Mutating a minibinder against a Vibrio AAA family ATPase

A methionine projects from a helix of the target, an AAA family ATPase from the Vibrio harveyi group (possibly a single domain of it). The site around it includes a glycine- and serine-rich loop, a proline beside a cysteine, and a loop bearing a phenylalanine. All structures and binding changes described here were computed, and none was measured.

Target sequence: MINELQKLIEQNAITAIIGEPCTGKSWLLSHYSDKGVMIDNRYKAMESGSGEITLDQFLEAVNSEQKFVCLDESQLYKHHHIIELAKLILPQDKKLLIVSQFEESLPLKELIQACSEQNNAPISLLRLNSWSSESASPKSFEISSISLSF

Starting binder, 92 residues: DELARLAREILAALRAGDDRAFFRAMMQLLRVFFHQMHDFIQEHDPGDELSDEERRELRMYRMIFRLYELFERNGVRVRDRAIELLEELLAN

This is the structural model for those sequences.
Amino acid sequence: MINELQKLIEQNAITAIIGEPCTGKSWLLSHYSDKGVMIDNRYKAMESGSGEITLDQFLEAVNSEQKFVCLDESQLYKHHHIIELAKLILPQDKKLLIVSQFEESLPLKELIQACSEQNNAPISLLRLNSWSSESASPKSFEISSISLSF
Amino acid sequence: DELARLAREILAALRAGDDRAFFRAMMQLLRVFFHQMHDFIQEHDPGDELSDEERRELRMYRMIFRLYELFERNGVRVRDRAIELLEELLAN
Repeated sequence: MINELQKLIEQNAITAIIGEPCTGKSWLLSHYSDKGVMIDNRYKAMESGSGEITLDQFLEAVNSEQKFVCLDESQLYKHHHIIELAKLILPQDKKLLIVSQFEESLPLKELIQACSEQNNAPISLLRLNSWSSESASPKSFEISSISLSF
Repeated sequence: DELARLAREILAALRAGDDRAFFRAMMQLLRVFFHQMHDFIQEHDPGDELSDEERRELRMYRMIFRLYELFERNGVRVRDRAIELLEELLAN
């Protein structure tokens, strides 16, 4: 399963991991914490009620030597910040990994357009569908790819 | 109001020791919460002053977010702390 995720990330500019609580999103993402710039402002978003990617985080994503940028709890960010992040890093041949609780939280049309403008592969979507009431580790998951032709 | 109803269902399941009912009600609460919090986030810009009602809503969301994090880490073993948070949430 980790090898299959790695292939999706390598084949696509944007990979979305969608899963409800206790489906293992954080466990899966932990395999990439040392390989990319990790953006997670959950506590600031909950404190302020405003979902910002900060200027410092945009600069780190752009200036880092690492190929991956990971955005956790993406349902907590402004759509236009997610879109701007993609537009800044995709021209650098970087990959964006987005983690969210539900698909409708993501500005997918705009992200697909950003990929199309860079002649990148379509967005890959990984759905986690197995809950663990006693553990955060995934038991099983389904992988699907969403492709839009423009 | 829907969050309050679901919170009462979760409390009932916890007090009955019914882990299956607890898990189902918790997942429903979190689905509603994450959609509402997502909408709240999209409606508010940086630097906006929040009304008293919006501040109250955000405090409720923070309590539910703490419950979510405990649930993610512990699953159904969160019992005593979950009861405390839910009782605080329902008192407001």

The binder engaged the site mainly through helices 2 and 3, with its F33, M37, R62 and F65 gathered around that methionine, target M46. Each trial was made on the best design so far, called the working design, and compared with it.

Trial 1 made F34W in binder helix 2, where phenylalanine lay against target Q75, Q101 and F102. Predicted binding improved. Tryptophan kept those neighbours, reached target L76 and hydrogen-bonded to Q101, so a larger ring with an NH donor probably suited this partly polar patch. Elsewhere, binder F65 gained contact with target Y43, while binder E69 lost its salt bridge to target R42. F34W was carried forward.

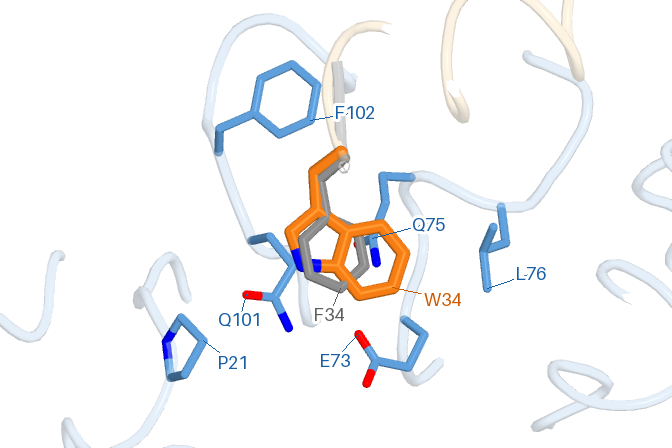
F34W beside target Q75, L76, Q101 and F102, with the old side chain in gray, the new one in orange and target residues in blue. Only one of the repeated predictions is pictured each time, with dashes for its possible hydrogen bonds; the text counts only contacts that most of the models share.

Trial 2 tested D80E in binder helix 4, where aspartate had no steady contact with the target. Predicted binding was unchanged, and the mutation was dropped. Glutamate, with the same charge and a little more length, found no partner either.

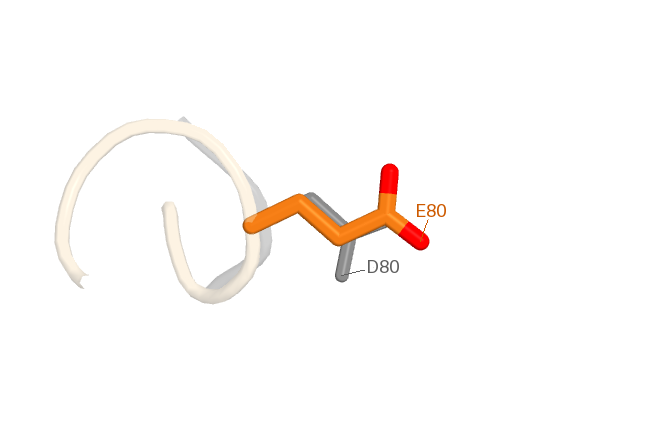
D80E, with no target residue near enough to draw.

In trial 3, E9R reversed a charge in binder helix 1, away from the interface. It was expected neither to help nor to hurt and was not kept. Arginine also stayed clear of the target, presumably too distant for its charge to matter.

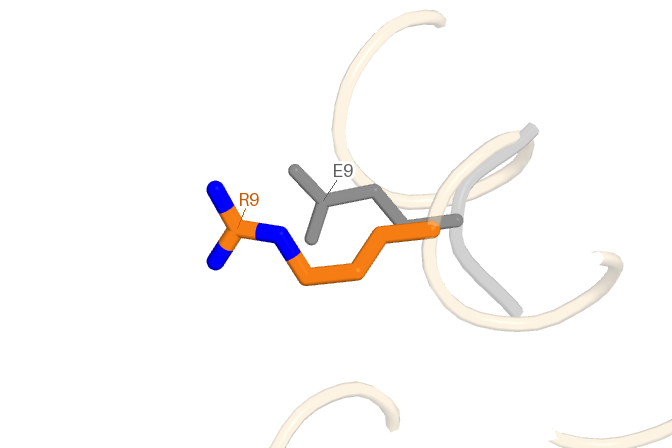
E9R, with no target residue within drawing range.

Trial 4 introduced D45H in a binder loop, replacing an aspartate that formed a salt bridge with target K78. Predicted binding held level, so D45 stayed. Histidine only grazed target S50 and K78. The bridge apparently contributed little, as is common when water competes for charged groups.

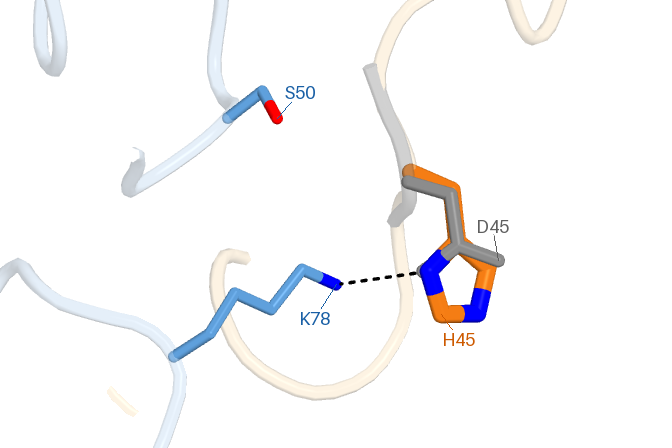
D45H with target S50 and K78.

Trial 5 made F71L in binder helix 3, where the ring rested on target P21 and C22. There was no predicted gain or loss, and the working design stood. Leucine just brushed those residues, and binder M27 lost contact with target E20, suggesting that close packing at this spot was dispensable.

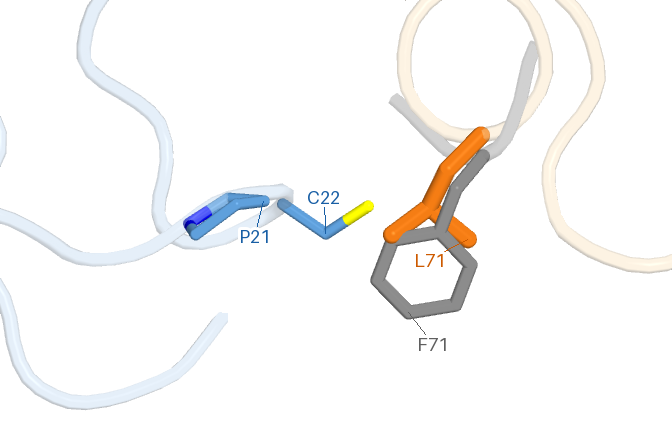
F71L with target P21 and C22.

Trial 6 combined H35M, H44Y and F65I. Binder H35 had touched target F102, binder H44 had a backbone hydrogen bond to target K78, and binder F65 had covered target R42, Y43 and M46. The result was a large predicted loss, and the set was discarded.

M35 still met target F102, and Y44 kept the backbone bond while adding target G49, but I65 reached only target M46. Binder D45 lost its salt bridge and binder R62 let go of target E47, although some contacts formed elsewhere, including the bridge from binder E69 to target R42. Replacing a broad ring with a short, branched side chain is a plausible cause, but F65I was not tested alone.

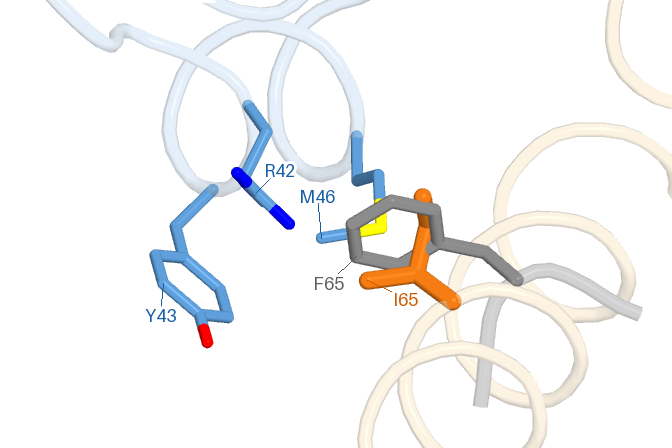
F65I with target R42, Y43 and M46.

Trial 7 tried E72S in binder helix 3. This glutamate, which had met target P21 and the C22 backbone in the starting model, sat near the like charge of target E73. Predicted binding stayed about the same, and serine was not adopted. It made only glancing contact with target P21 and C22, so any relief from repulsion may have been offset by its shorter reach.

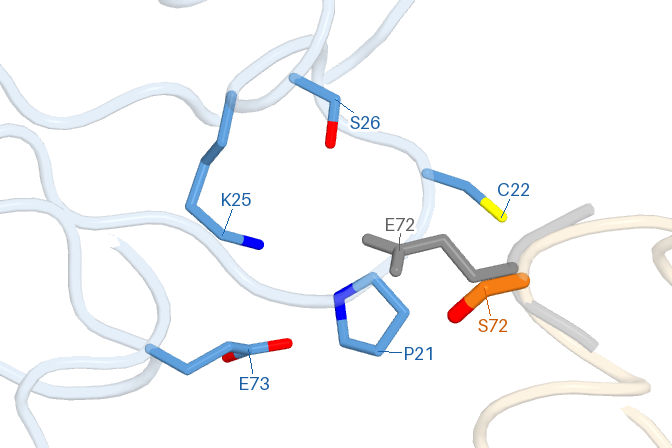
E72S with target P21, C22, K25, S26 and E73.

Trial 8 brought together I10V, H35R and V78I. Of the original binder residues, only H35 consistently touched the target, at F102. The combination left predicted binding unchanged and was set aside. Arginine lay against F102 as histidine had, and the two conservative mutations remained off the interface.

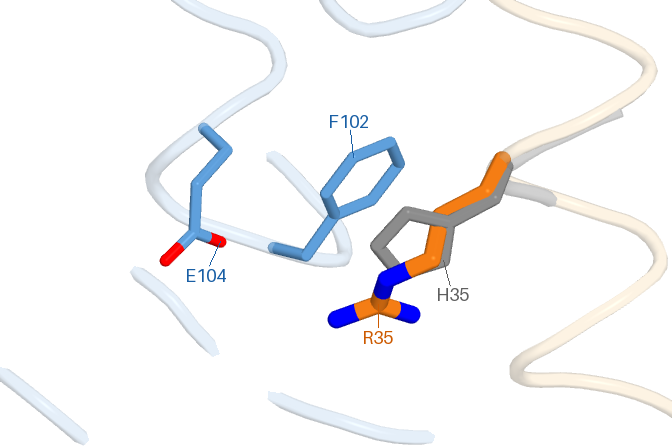
H35R with target F102 and E104.

Trial 9 combined Q42E, Y61V and E72Q. Binder Q42 had made backbone-mediated hydrogen bonds with target Y77, K78 and H79, binder Y61 had skimmed target M46, and binder E72 lay near target E73. Predicted binding was sharply reduced, and none of the mutations was kept.

The binder shifted on the target. Its E42 now hydrogen-bonded to target H79 and H80, V61 rested on target M46, and Q72 grazed target C22. Binder R20 and F23 entered the interface, but binder W34 lost target L76 and Q101, and binder R31 lost its salt bridge to target E20. Glutamate lacks glutamine's amide donor, which might have rearranged the bonding and moved the binder, though the other mutations could share the blame.

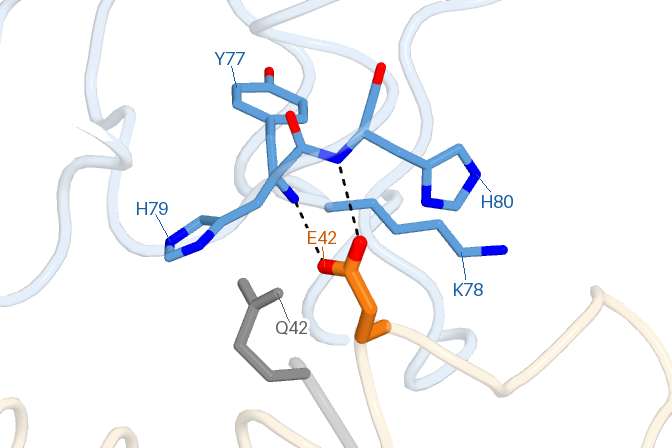
Q42E with target Y77, K78, H79 and H80.

Trial 10 made H44E, E69Y and E72P. Binder H44 had its backbone bond to target K78, binder E69 touched and hydrogen-bonded to target Y43, and binder E72 neighboured target E73. A large predicted loss followed, and the set was rejected. The variant could not be placed reliably on the target, so its contacts are unknown. Proline may have distorted helix 3, or tyrosine may have crowded target Y43, but neither effect was isolated.

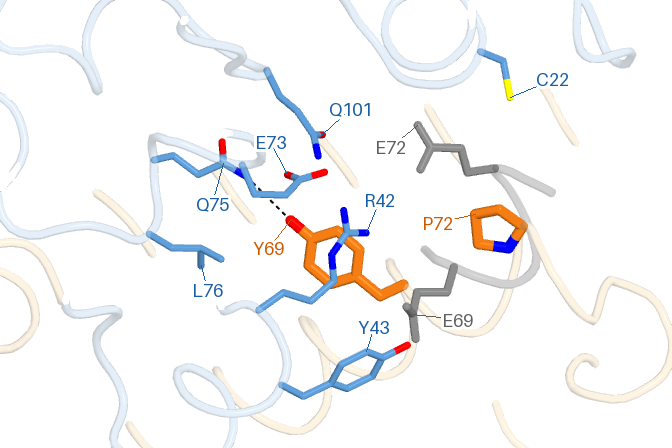
E69Y and E72P with target residues including C22, R42, Y43 and E73.

Trial 11 placed R73P near the end of binder helix 3, where arginine had no lasting target contact. Predicted binding was unaffected, and R73 stayed. Proline made no contact either. Although it lacks the backbone NH that a helix normally needs, it may have been tolerated this close to the helix end.

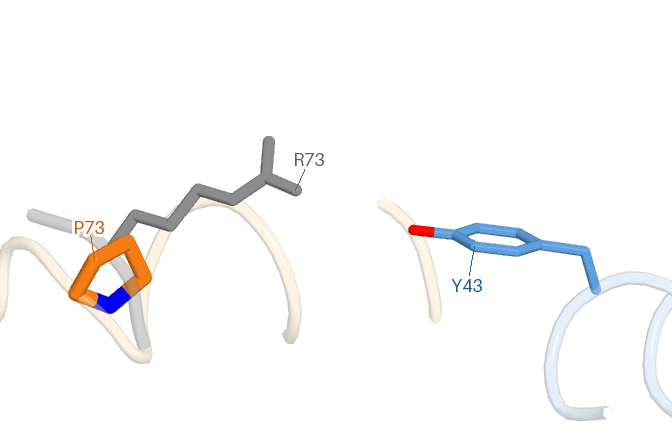
R73P with target Y43.

Trial 12 combined L50F, F65H and R73M. Binder L50 had lightly brushed target S48, binder F65 lay across target R42, Y43 and M46, and binder R73 was off the interface. Together they were expected to hurt binding and were dropped. F50 settled against target S48, H65 kept the same neighbours as phenylalanine, and M73 found none. The contacts alone do not explain the loss. A smaller, more polar ring may have suited target M46 and Y43 less well, which would fit trial 6, but both trials carried other mutations.

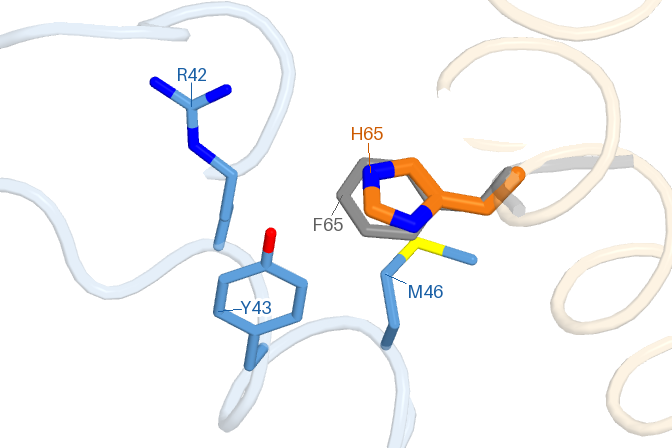
F65H with target R42, Y43 and M46.

Trial 13 tested Y68F in binder helix 3, where tyrosine sat against target P21 and hydrogen-bonded to target E73 and Q101. No real change in binding was predicted, so tyrosine remained. Phenylalanine kept the P21 contact and lost the hydrogen bonds. Those bonds may only have repaid the cost of taking the hydroxyl out of water.

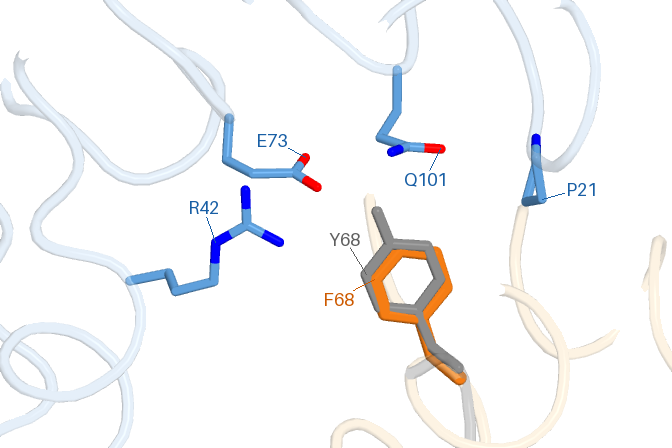
Y68F with target P21, R42, E73 and Q101.

In trial 14, M27H replaced a methionine in binder helix 2 that leaned on target E20 and P21. Predicted binding was much as before, and the mutation was not retained. Histidine met only P21, suggesting that packing against E20 from this position added little.

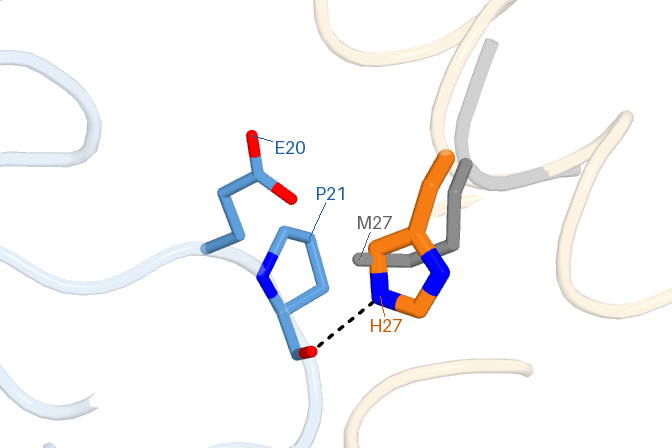
M27H with target E20 and P21.

Trial 15 combined H35R, R79S and A82Y. Binder H35 touched target F102, while binder R79 in a loop and A82 in helix 4 had no steady target partners. This gave a predicted gain, and all three mutations joined F34W in the working design. R35 still lay against target F102, and S79 and Y82 stayed off the interface, so the contacts offer no explanation. H35R had also been part of the neutral set in trial 8, and it cannot be given the credit alone.

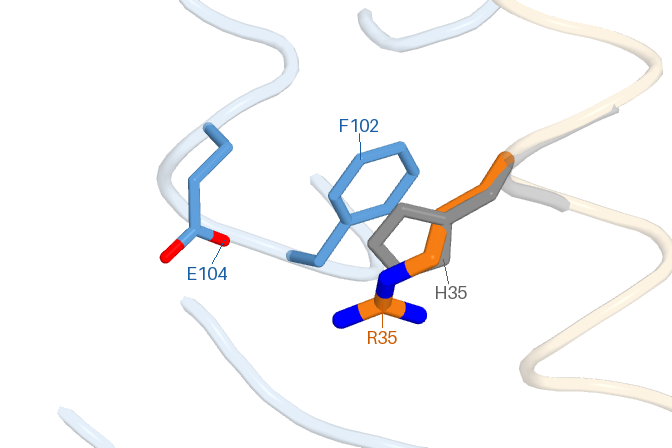
H35R beside target F102 and E104.

Trial 16 applied D80E to this working design, where binder D80 still lay outside the interface. Predicted binding was again unchanged, and D80 stayed. Glutamate did not engage the target, even with its altered neighbours.

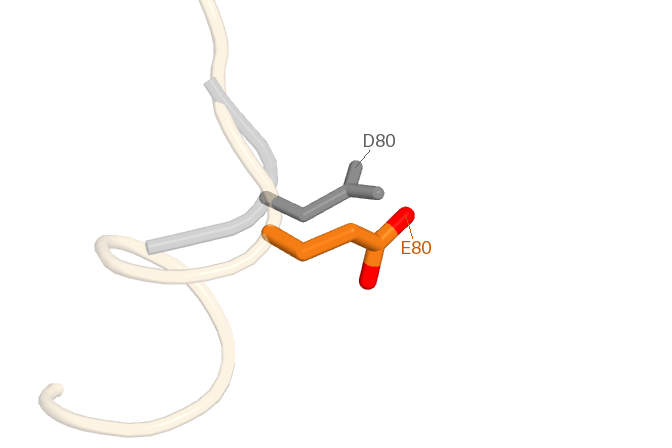
D80E, with no target residue close enough to show.

Trial 17 made I41D in binder helix 2, where isoleucine nestled among target G49, S50, G51, L76 and Y77. Predicted binding fell steeply, and the mutation was rejected. No dependable bound arrangement emerged for the variant. Aspartate probably removed nonpolar packing while bringing a charge into a recess where shedding water would be costly.

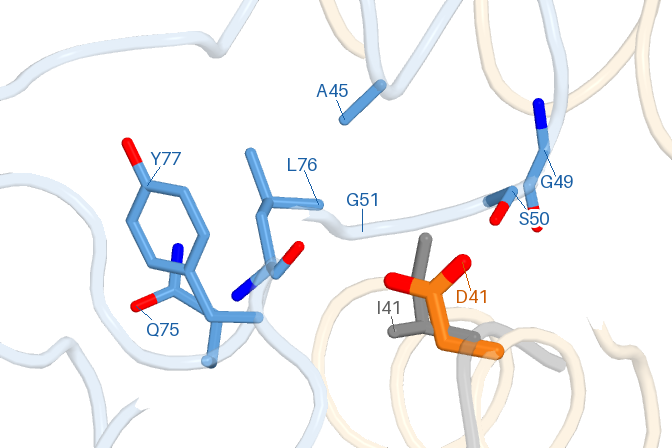
I41D laid onto the earlier design's pose, with target G49, S50, G51, L76 and Y77 among the residues drawn.

The best design overall came from trial 15. It carried F34W, H35R, R79S and A82Y, had a confidently modelled interface, and was predicted to bind better than the start.

Final sequence: DELARLAREILAALRAGDDRAFFRAMMQLLRVFWRQMHDFIQEHDPGDELSDEERRELRMYRMIFRLYELFERNGVRVSDRYIELLEELLAN

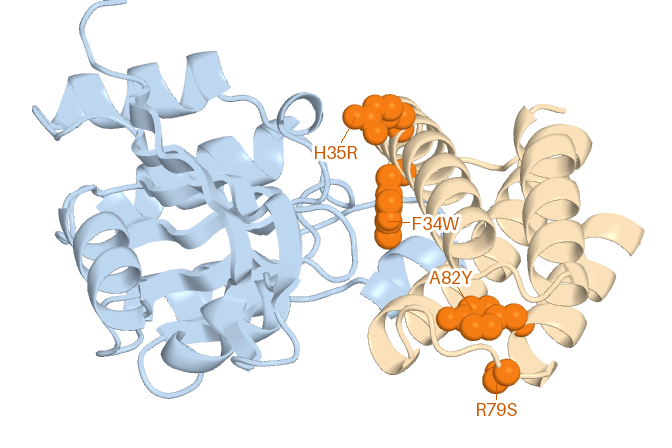
The whole final complex, with the target in pale blue, the binder in pale orange and side chains that differ from the start as orange spheres.

For this target, the predictions most directly favored two features of binder helix 2. One was tryptophan at position 34 against target Q75, L76, Q101 and F102. Its packing persisted in the final model while its hydrogen bond did not, so ring size may be what matters. The other was a nonpolar side chain such as isoleucine at position 41, between the target's glycine-rich loop and L76 and Y77. Less certainly, because the evidence came from combined mutations, they favored phenylalanine at binder position 65 over target R42, Y43 and M46, and glutamine at binder position 42 along the backbone of target Y77 to H79. Binder R35, S79 and Y82 were favored only as a set.

Binder positions 27, 45, 68, 71 and 72 each accepted a substitution with little predicted effect, even when a salt bridge or hydrogen bonds disappeared. The predictions argued most clearly against aspartate at binder position 41. They also disfavored the combinations that replaced the binder's F65, changed its Q42 along with Y61 and E72, or put tyrosine at 69 and proline at 72 alongside H44E.